The binder covered a largely helical surface of a chemoreceptor zinc-binding domain-containing protein from Rhodospirillales. Small and aliphatic side chains from the target's N-terminal helix lay there beside a mixture of polar and nonpolar ones from a later helix.

Target sequence: MDVGRPLLAHAAWLAHLREALYGQGPLTAGMAIADTECELGQWLQRRETAYGHLRAFKELTQIHTRFHRRAAYCLQLVADGRRGEAIAEAEERGELRRLSRLLVSTFHTLQLEAVADPDQRRAFRSLADVGER

Starting minibinder, 79 residues: SELERELKALKDLILFPFKLRMKGAKKKPVSKKQLKEFKKMAKFIYKEIFGKEGKKAFKKVKKELDKLYKKHIKEWAKR

Predicted structure:
């Protein structure tokens, strides 16, 4: 299982979020709450059939939804004139950064669980071919 | 520490698919261009998710990637 692409997508999304928190991008709270619309969210939907029974996949989905809820909250803070509080969430000790690090650890656990099942490797390849178009 | 475990997890996530690509290469070795693009992707992930500590950790990962690639090219040259 190759998790490099969904991790890259999350890192890119986080970078865009940080731009928006500094007033430099189009991302809004309403856009951020839609966790199934980002590339990682779509990857999770496509992998549900193959991996949805795995504990790490369920945890990953929950952490990803929590990240998007928190991101939307931060963008609402900016809209309410509380930018300093929102920016702190995305900095080193902030909750957004903590959730992103937790995604990394949970992806690692998912990789270990998925390697034990050859049928999941076959399903992953099929979905990856579609996603690359 | 927890940070060290998280960075180790990221290292494993990054290195595993690259090692598989090198092992799976049959007609030609992994190119230097592919290595550069992989490093760029890895550097970005480390920096954006882990910040300053990620940048520090990536320096070691970069050296390890270079070592693995040199080994890959040496093994390929024996064919």
């Amino acid at each position: 299982m190759d998790v490099g692409r969904p991790l890259l997508a999350h890192a890119a999304w986080l970078a865009h979020l940080r731009e928006a928190l500094y007033g430099q991008g189009p991302l809004t709270a309403g856009m951020a709450i839609a966790d199934t619309e980002c590339e990682l969210g779509q990857w999770l939907q496509r992998r549900e059939t193959a991996y949805g029974h795995l504990r790490a996949f369920k945890e990953l989905t929950q952490i990803h939804t929590r990240f998007h809820r928190r991101a939307a909250y931060c963008l609402q803070l900016v809209a309410d004139g509380r930018r300093g509080e929102a920016i702190a969430e995305a900095e080193e000790r902030g909750e957004l950064r903590r959730l992103s690090r937790l995604l990394v650890s949970t992806f690692h656990t998912l990789q270990l669980e998925a390697v034990a099942d050859p049928d999941q490797r076959r399903a992953f390849r099929s979905l990856a071919d579609v996603g690359e178009r | 520490s927890e940070l060290e475990r998280e960075l180790k997890a990221l290292k494993d996530l990054i290195l595993f698919p690259f090692k598989l690509r090198m092992k799976g290469a049959k007609k030609k070795p992994v190119s230097k261009k592919q290595l550069k693009e992989f490093k760029k992707m890895a550097k970005f992930i480390y920096k954006e998710i882990f910040g300053k500590e990620g940048k520090k950790a990536f320096k070691k990962v970069k050296k390890e990637l270079d070592k693995l690639y040199k080994k890959h090219i040496k093994e390929w040259a024996k064919r």

All structures were computed, and each outcome reflects how a structure prediction model rated the interface, with nothing measured. Every mutation was in the binder, and each mutant was made from and compared with the best design so far.

The first mutant, Leu13→Met with Ile45→Gln, was predicted to destabilize the complex. In binder helix 1, Leu13 had touched target Val3, Leu7, Val104, Phe107, His108 and Gln111; methionine kept only Leu7, Phe107 and His108. In helix 2, polar Gln45 lost target Leu7. Either loss of packing could have been responsible.

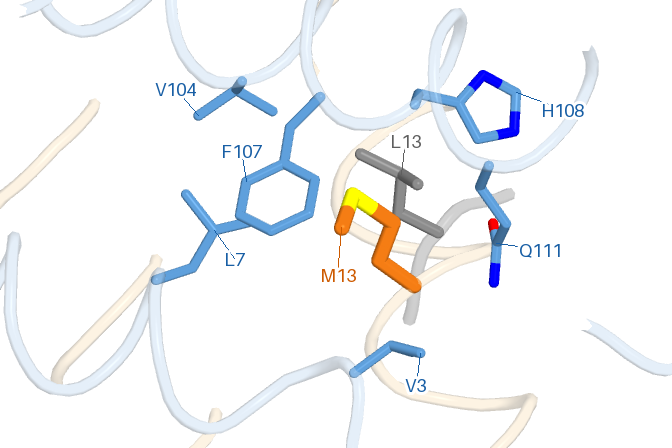
Leu13→Met among target Val3, Leu7, Val104, Phe107, His108 and Gln111, with the old side chain gray, the new orange and target residues blue. The close-ups each come from a single predicted structure, whose polar contacts are dashed; the text goes by what most predictions agree on, which may be fewer bonds.

Ala9→Asn with Asp12→Thr was predicted to stabilize the complex. Asn9 still packed on target His108, and its amide added a hydrogen bond to target Ser105. Thr12 gave up aspartate's charge and hydrogen bond to His108 but kept the packing. Neither mutation was tested alone, and both were carried forward.

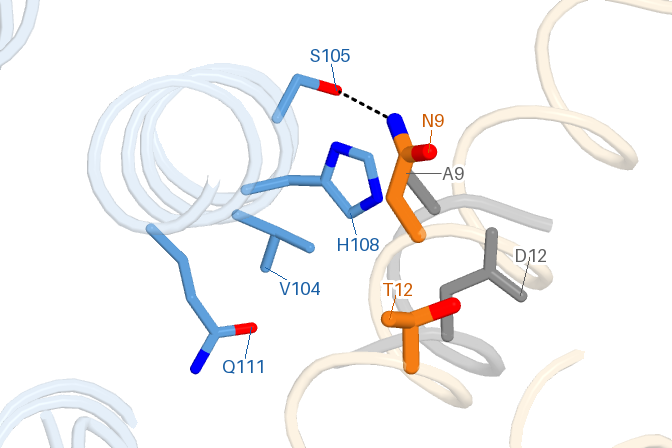
Ala9→Asn and Asp12→Thr beside target Val104, Ser105, His108 and Gln111.

Combining Leu10→Ser and Phe44→Tyr gave a complex predicted to be less stable. Tyr44 packed on target Leu8, Ala11 and Ala12 just as phenylalanine had, whereas small, polar Ser10 hardly reached target Val104. This suggested a cost at position 10, although the tyrosine could not be cleared.

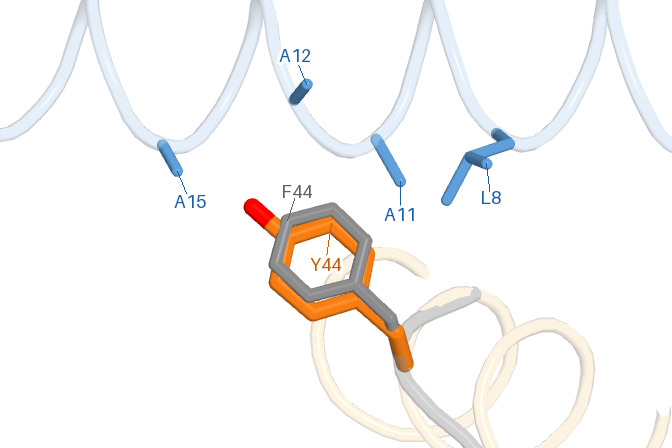
Phe44→Tyr near target Leu8, Ala11, Ala12 and Ala15.

A large destabilization was predicted for Glu6→Asn with Ile49→Asn. Binder Glu6 had formed a salt bridge with target Arg101, which neutral asparagine could not replace. Ile49 had packed against target Ala11, Ser100, Arg101 and Val104; Asn49 offered only a hydrogen bond to Ser100. Charge pairing and nonpolar packing thus disappeared together.

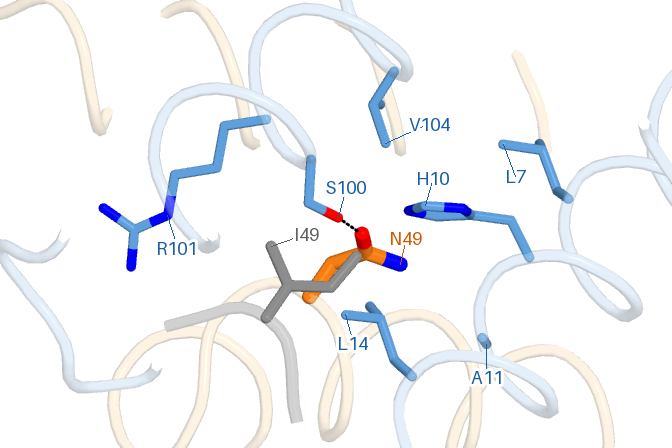
Ile49→Asn amid target Leu7, Ala11, Ser100, Arg101 and Val104.

Lys26→Arg with Ile49→Leu left predicted stability about the same, and neither was kept. Loop position 26 had no lasting target contact with either side chain. Leu49 retained only target Ala11, so hydrophobic character here may have mattered more than isoleucine's exact contacts.

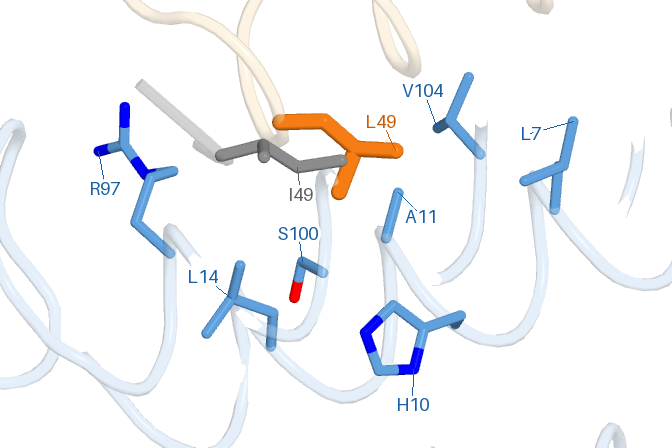
Ile49→Leu near target Leu7, Ala11, Ser100 and Val104.

Leu13→Phe alone was predicted to destabilize the complex. The ring kept target Phe107 and His108 and reached Leu7 and Gln111, but lost Val3 and Val104. A rigid, flat side chain apparently fitted this site less well than branched leucine.

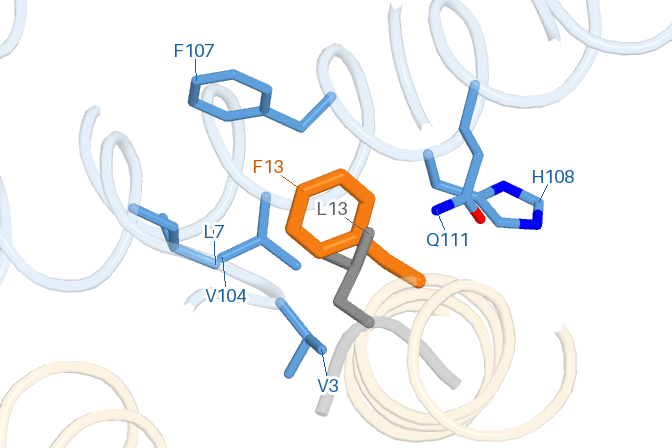
Leu13→Phe among target Val3, Leu7, Val104, Phe107, His108 and Gln111.

Glu6→Lys with Ile45→Leu was predicted to destabilize the complex greatly. Lys6 put a positive charge where glutamate had paired with target Arg101, and made no persistent contact. Leu45 traded target Leu8 for Ala11, and the binder shifted. Charge reversal was a plausible cause, though not an isolated one.

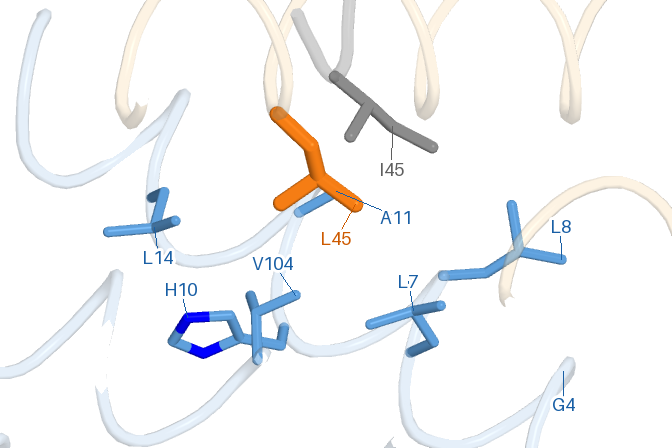
Ile45→Leu near target Leu7, Leu8 and Ala11.

With Phe50→Val, predicted stability fell. The binder's ring had lain against target Arg101, whereas the shorter valine merely grazed target Glu92 and Arg97. Arginine offers a broad face to aromatic rings, and valine probably could not reach it.

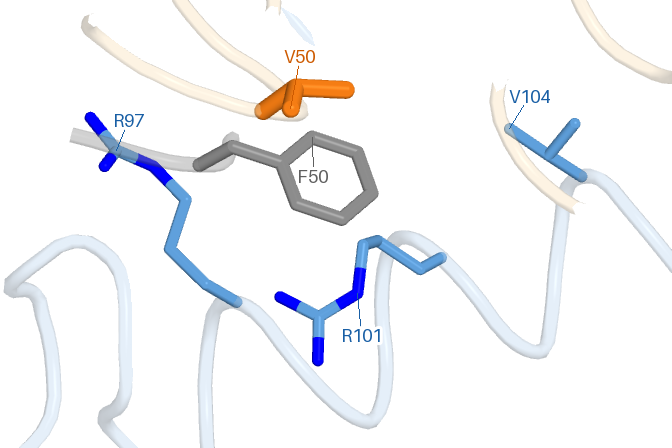
Phe50→Val beside target Arg97, Arg101 and Val104.

The mutant carrying Phe16→Asp and Glu48→Ser was also predicted to destabilize the complex. Asp16 scarcely met target Gln111, on which phenylalanine had packed. Ser48, short and uncharged, kept target Ala11 but lost the salt bridge and backbone hydrogen bond with target Arg18. Either could have explained the decline.

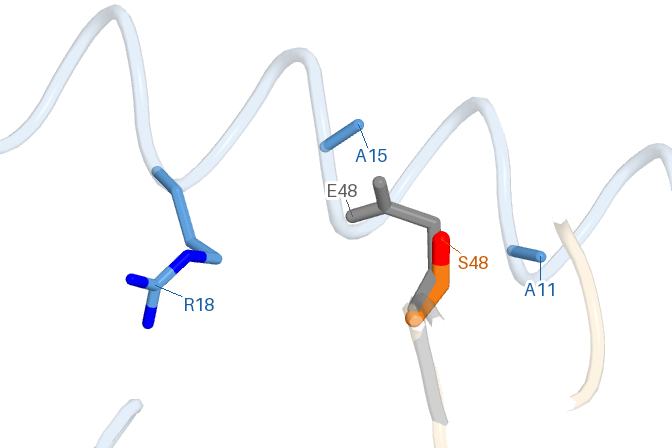
Glu48→Ser near target Ala11, Ala15 and Arg18.

Thr12→Leu lowered the predicted stability of the complex. Both side chains packed on target His108, so the direct contact explained little. Binder Asn9 lost its hydrogen bond to target Ser105, hinting that the bulkier leucine disturbed the local fit.

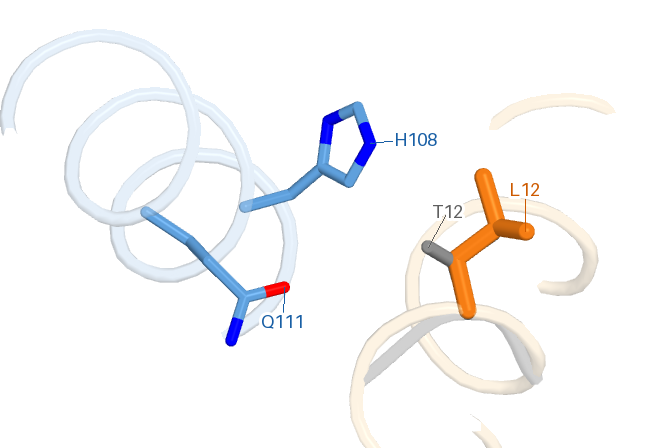
Thr12→Leu beside target His108 and Gln111.

Leu10→Met made no appreciable difference to predicted stability and was not retained. Methionine preserved the packing on target Val104 and also reached target Leu7. The position evidently tolerated another nonpolar side chain of similar size.

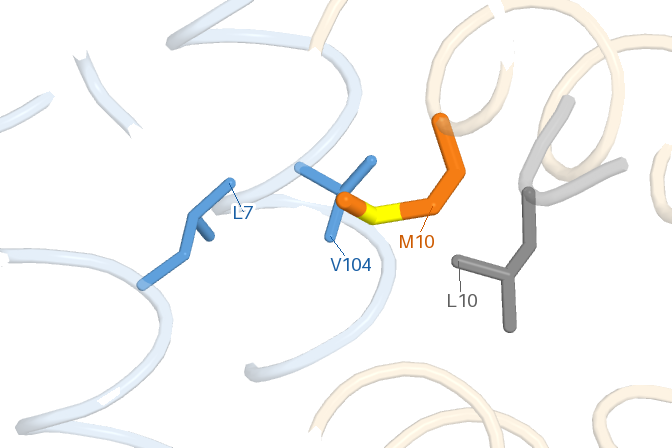
Leu10→Met beside target Leu7 and Val104.

For Thr12→Ser with Phe50→Glu, the model predicted severe destabilization. The binder shifted, and Ser12 left target His108 to bond with the backbone of target Phe124 and Ala128. Glu50 lost the packing on target Arg101 and approached the like charge of target Glu92, while binder Glu6 lost its salt bridge. Repulsion may have compounded the loss of the ring.

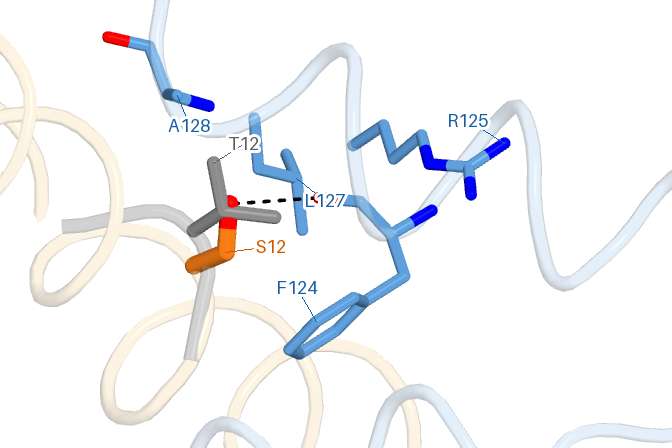
Thr12→Ser near target Phe124, Leu127 and Ala128, with the old binder laid onto the new pose.

Leu13→Trp was predicted to destabilize the complex strongly. The indole touched target Val3, Gly4, Leu7 and Phe107 but gave up Val104 and His108. Like phenylalanine, and more markedly, it seemed too bulky for leucine's place between the target helices.

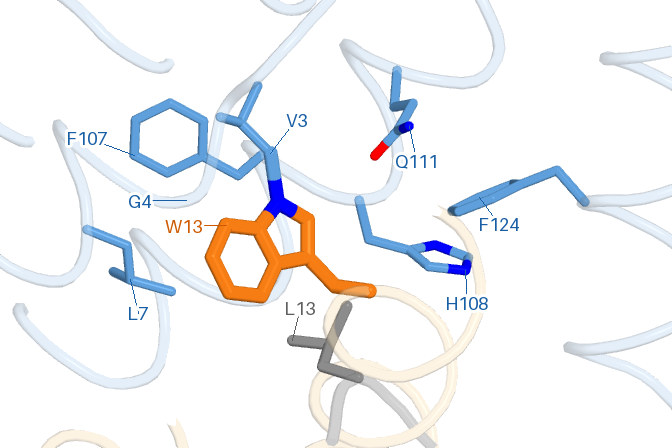
Leu13→Trp among target Val3, Gly4, Leu7, Phe107 and His108.

Asn9→Thr with Ile45→Leu yielded a less stable predicted complex. Thr9 packed on target Val104 and His108 without bonding to Ser105. Leu45 kept target Leu7 and Leu8, but binder Met41 lost target Gly4 and binder Glu48 lost target Ala11. The altered branching may have unsettled helix 2, though the two effects were not separated.

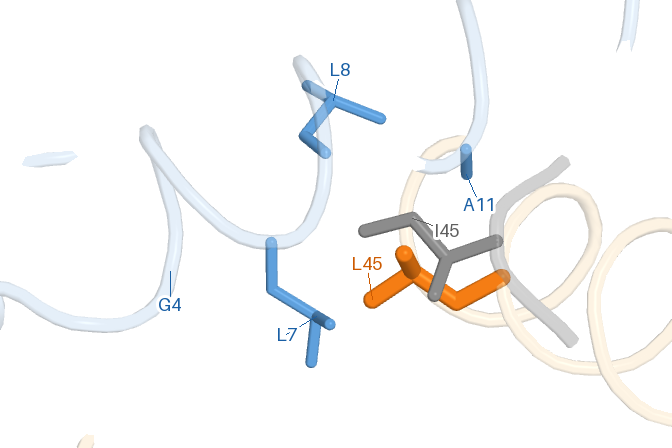
Ile45→Leu near target Gly4, Leu7, Leu8 and Ala11.

Pro17→Gln was predicted to stabilize the complex. Proline, in helix 1, had only brushed target Asp2. Glutamine packed on target Asp2 and Val3 and hydrogen-bonded to target Gln111 and the backbone of Met1 and Val3. Its amide, both donor and acceptor, probably suited this polar edge, and removing proline may also have favored the helix. The mutation joined Asn9 and Thr12 in the best design so far.

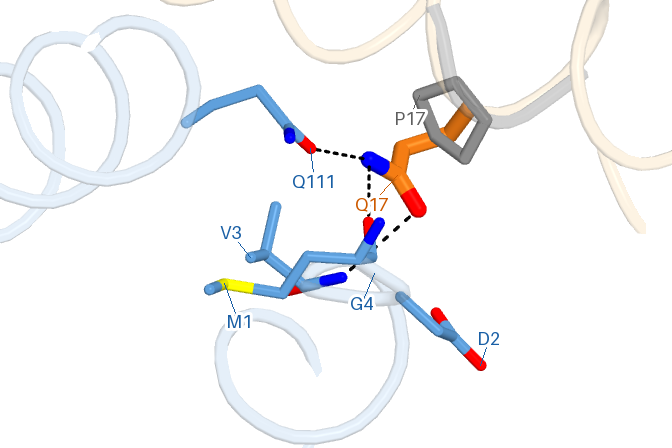
Pro17→Gln near target Met1, Asp2, Val3 and Gln111, with the old binder laid onto the new pose.

Asn9→Val with Leu10→Glu was predicted to destabilize the complex sharply. No reliable binding arrangement emerged, so the new contacts could not be read. Valine could not reproduce the hydrogen bond to target Ser105, and glutamate may have been costly where leucine had covered nonpolar target Val104.

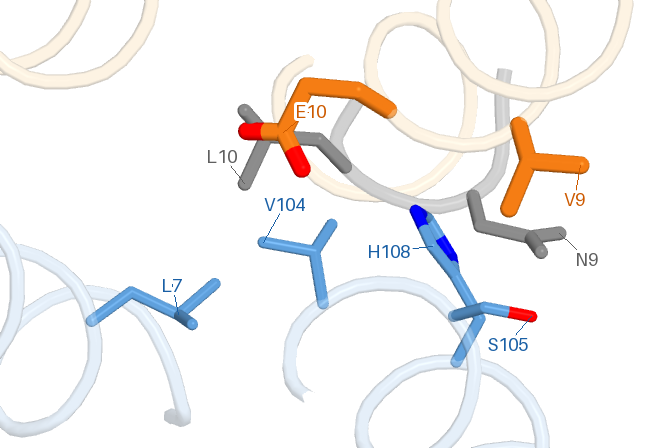
Asn9→Val and Leu10→Glu near target Leu7, Val104, Ser105 and His108.

Predicted stability was essentially unchanged by Lys8→Arg with Asn9→Ala, and the pair was not adopted. Arg8 kept the packing on target Ala128 and added a salt bridge to target Glu132, while Ala9 kept target His108 but lost Ser105. Either the changes offset each other or neither mattered much.

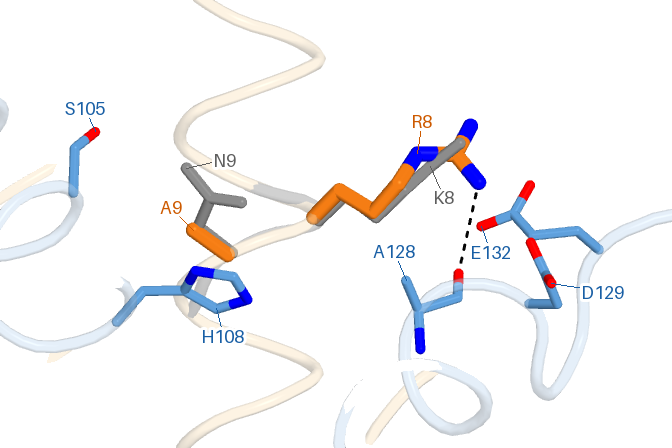
Lys8→Arg and Asn9→Ala near target Ser105, His108, Ala128 and Glu132.

Arg5→Ser with Gln17→Arg was predicted to destabilize the complex. Binder Arg5 had made only a glancing contact with target Ser105, and serine made no steady one. Arg17 gained a salt bridge with target Asp2 but lost glutamine's hydrogen bonds, probably an unfavorable exchange. Binder Lys11 also lost its hold on target Ala128 and Val130.

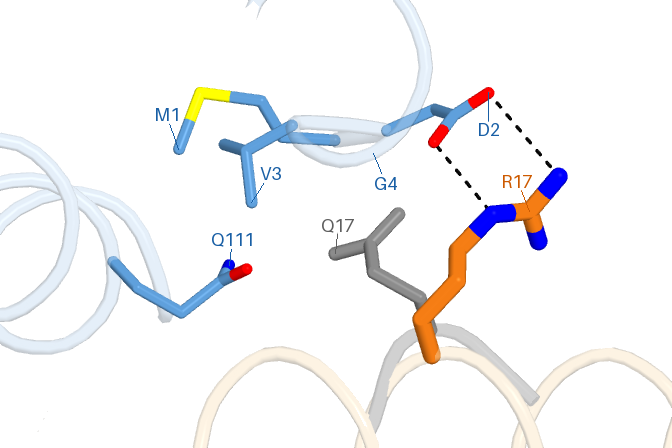
Gln17→Arg near target Met1, Asp2, Val3 and Gln111.

The best design overall carried Ala9→Asn, Asp12→Thr and Pro17→Gln. Its interface was modelled with confidence, and its complex was predicted to be far more stable than the starting one.

Final sequence: SELERELKNLKTLILFQFKLRMKGAKKKPVSKKQLKEFKKMAKFIYKEIFGKEGKKAFKKVKKELDKLYKKHIKEWAKR

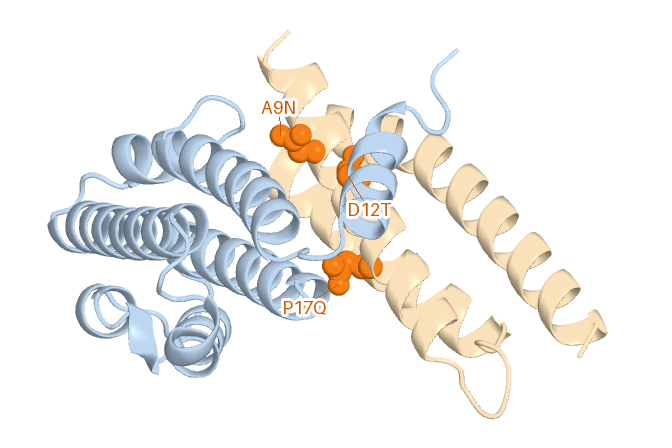
The final complex, with the target pale blue, the binder pale orange and side chains that differ from the start as orange spheres.

On this target, the predictions favored a closely fitted nonpolar center. Leucine suited binder position 13, against target Phe107 and His108, and leucine or methionine suited position 10, against target Val104. In helix 2, they favored phenylalanine at 50 against target Arg101 and, less conclusively, isoleucine at 45 against target Leu7 and Leu8, and isoleucine or leucine at 49.

Around that center, the predictions favored glutamine at binder position 17, bonding to the target's N terminus, and threonine at 12 together with asparagine at 9, although the asparagine appeared replaceable. Evidence from paired mutations also supported keeping binder Phe16 and the glutamates at 6 and 48, opposite target Arg101 and Arg18. The predictions argued against aromatic rings at 13, leucine at 12 and valine at 50, and more tentatively against polar residues at 10, 45 and 49, a positive charge at 6 or 17, and a negative charge at 50.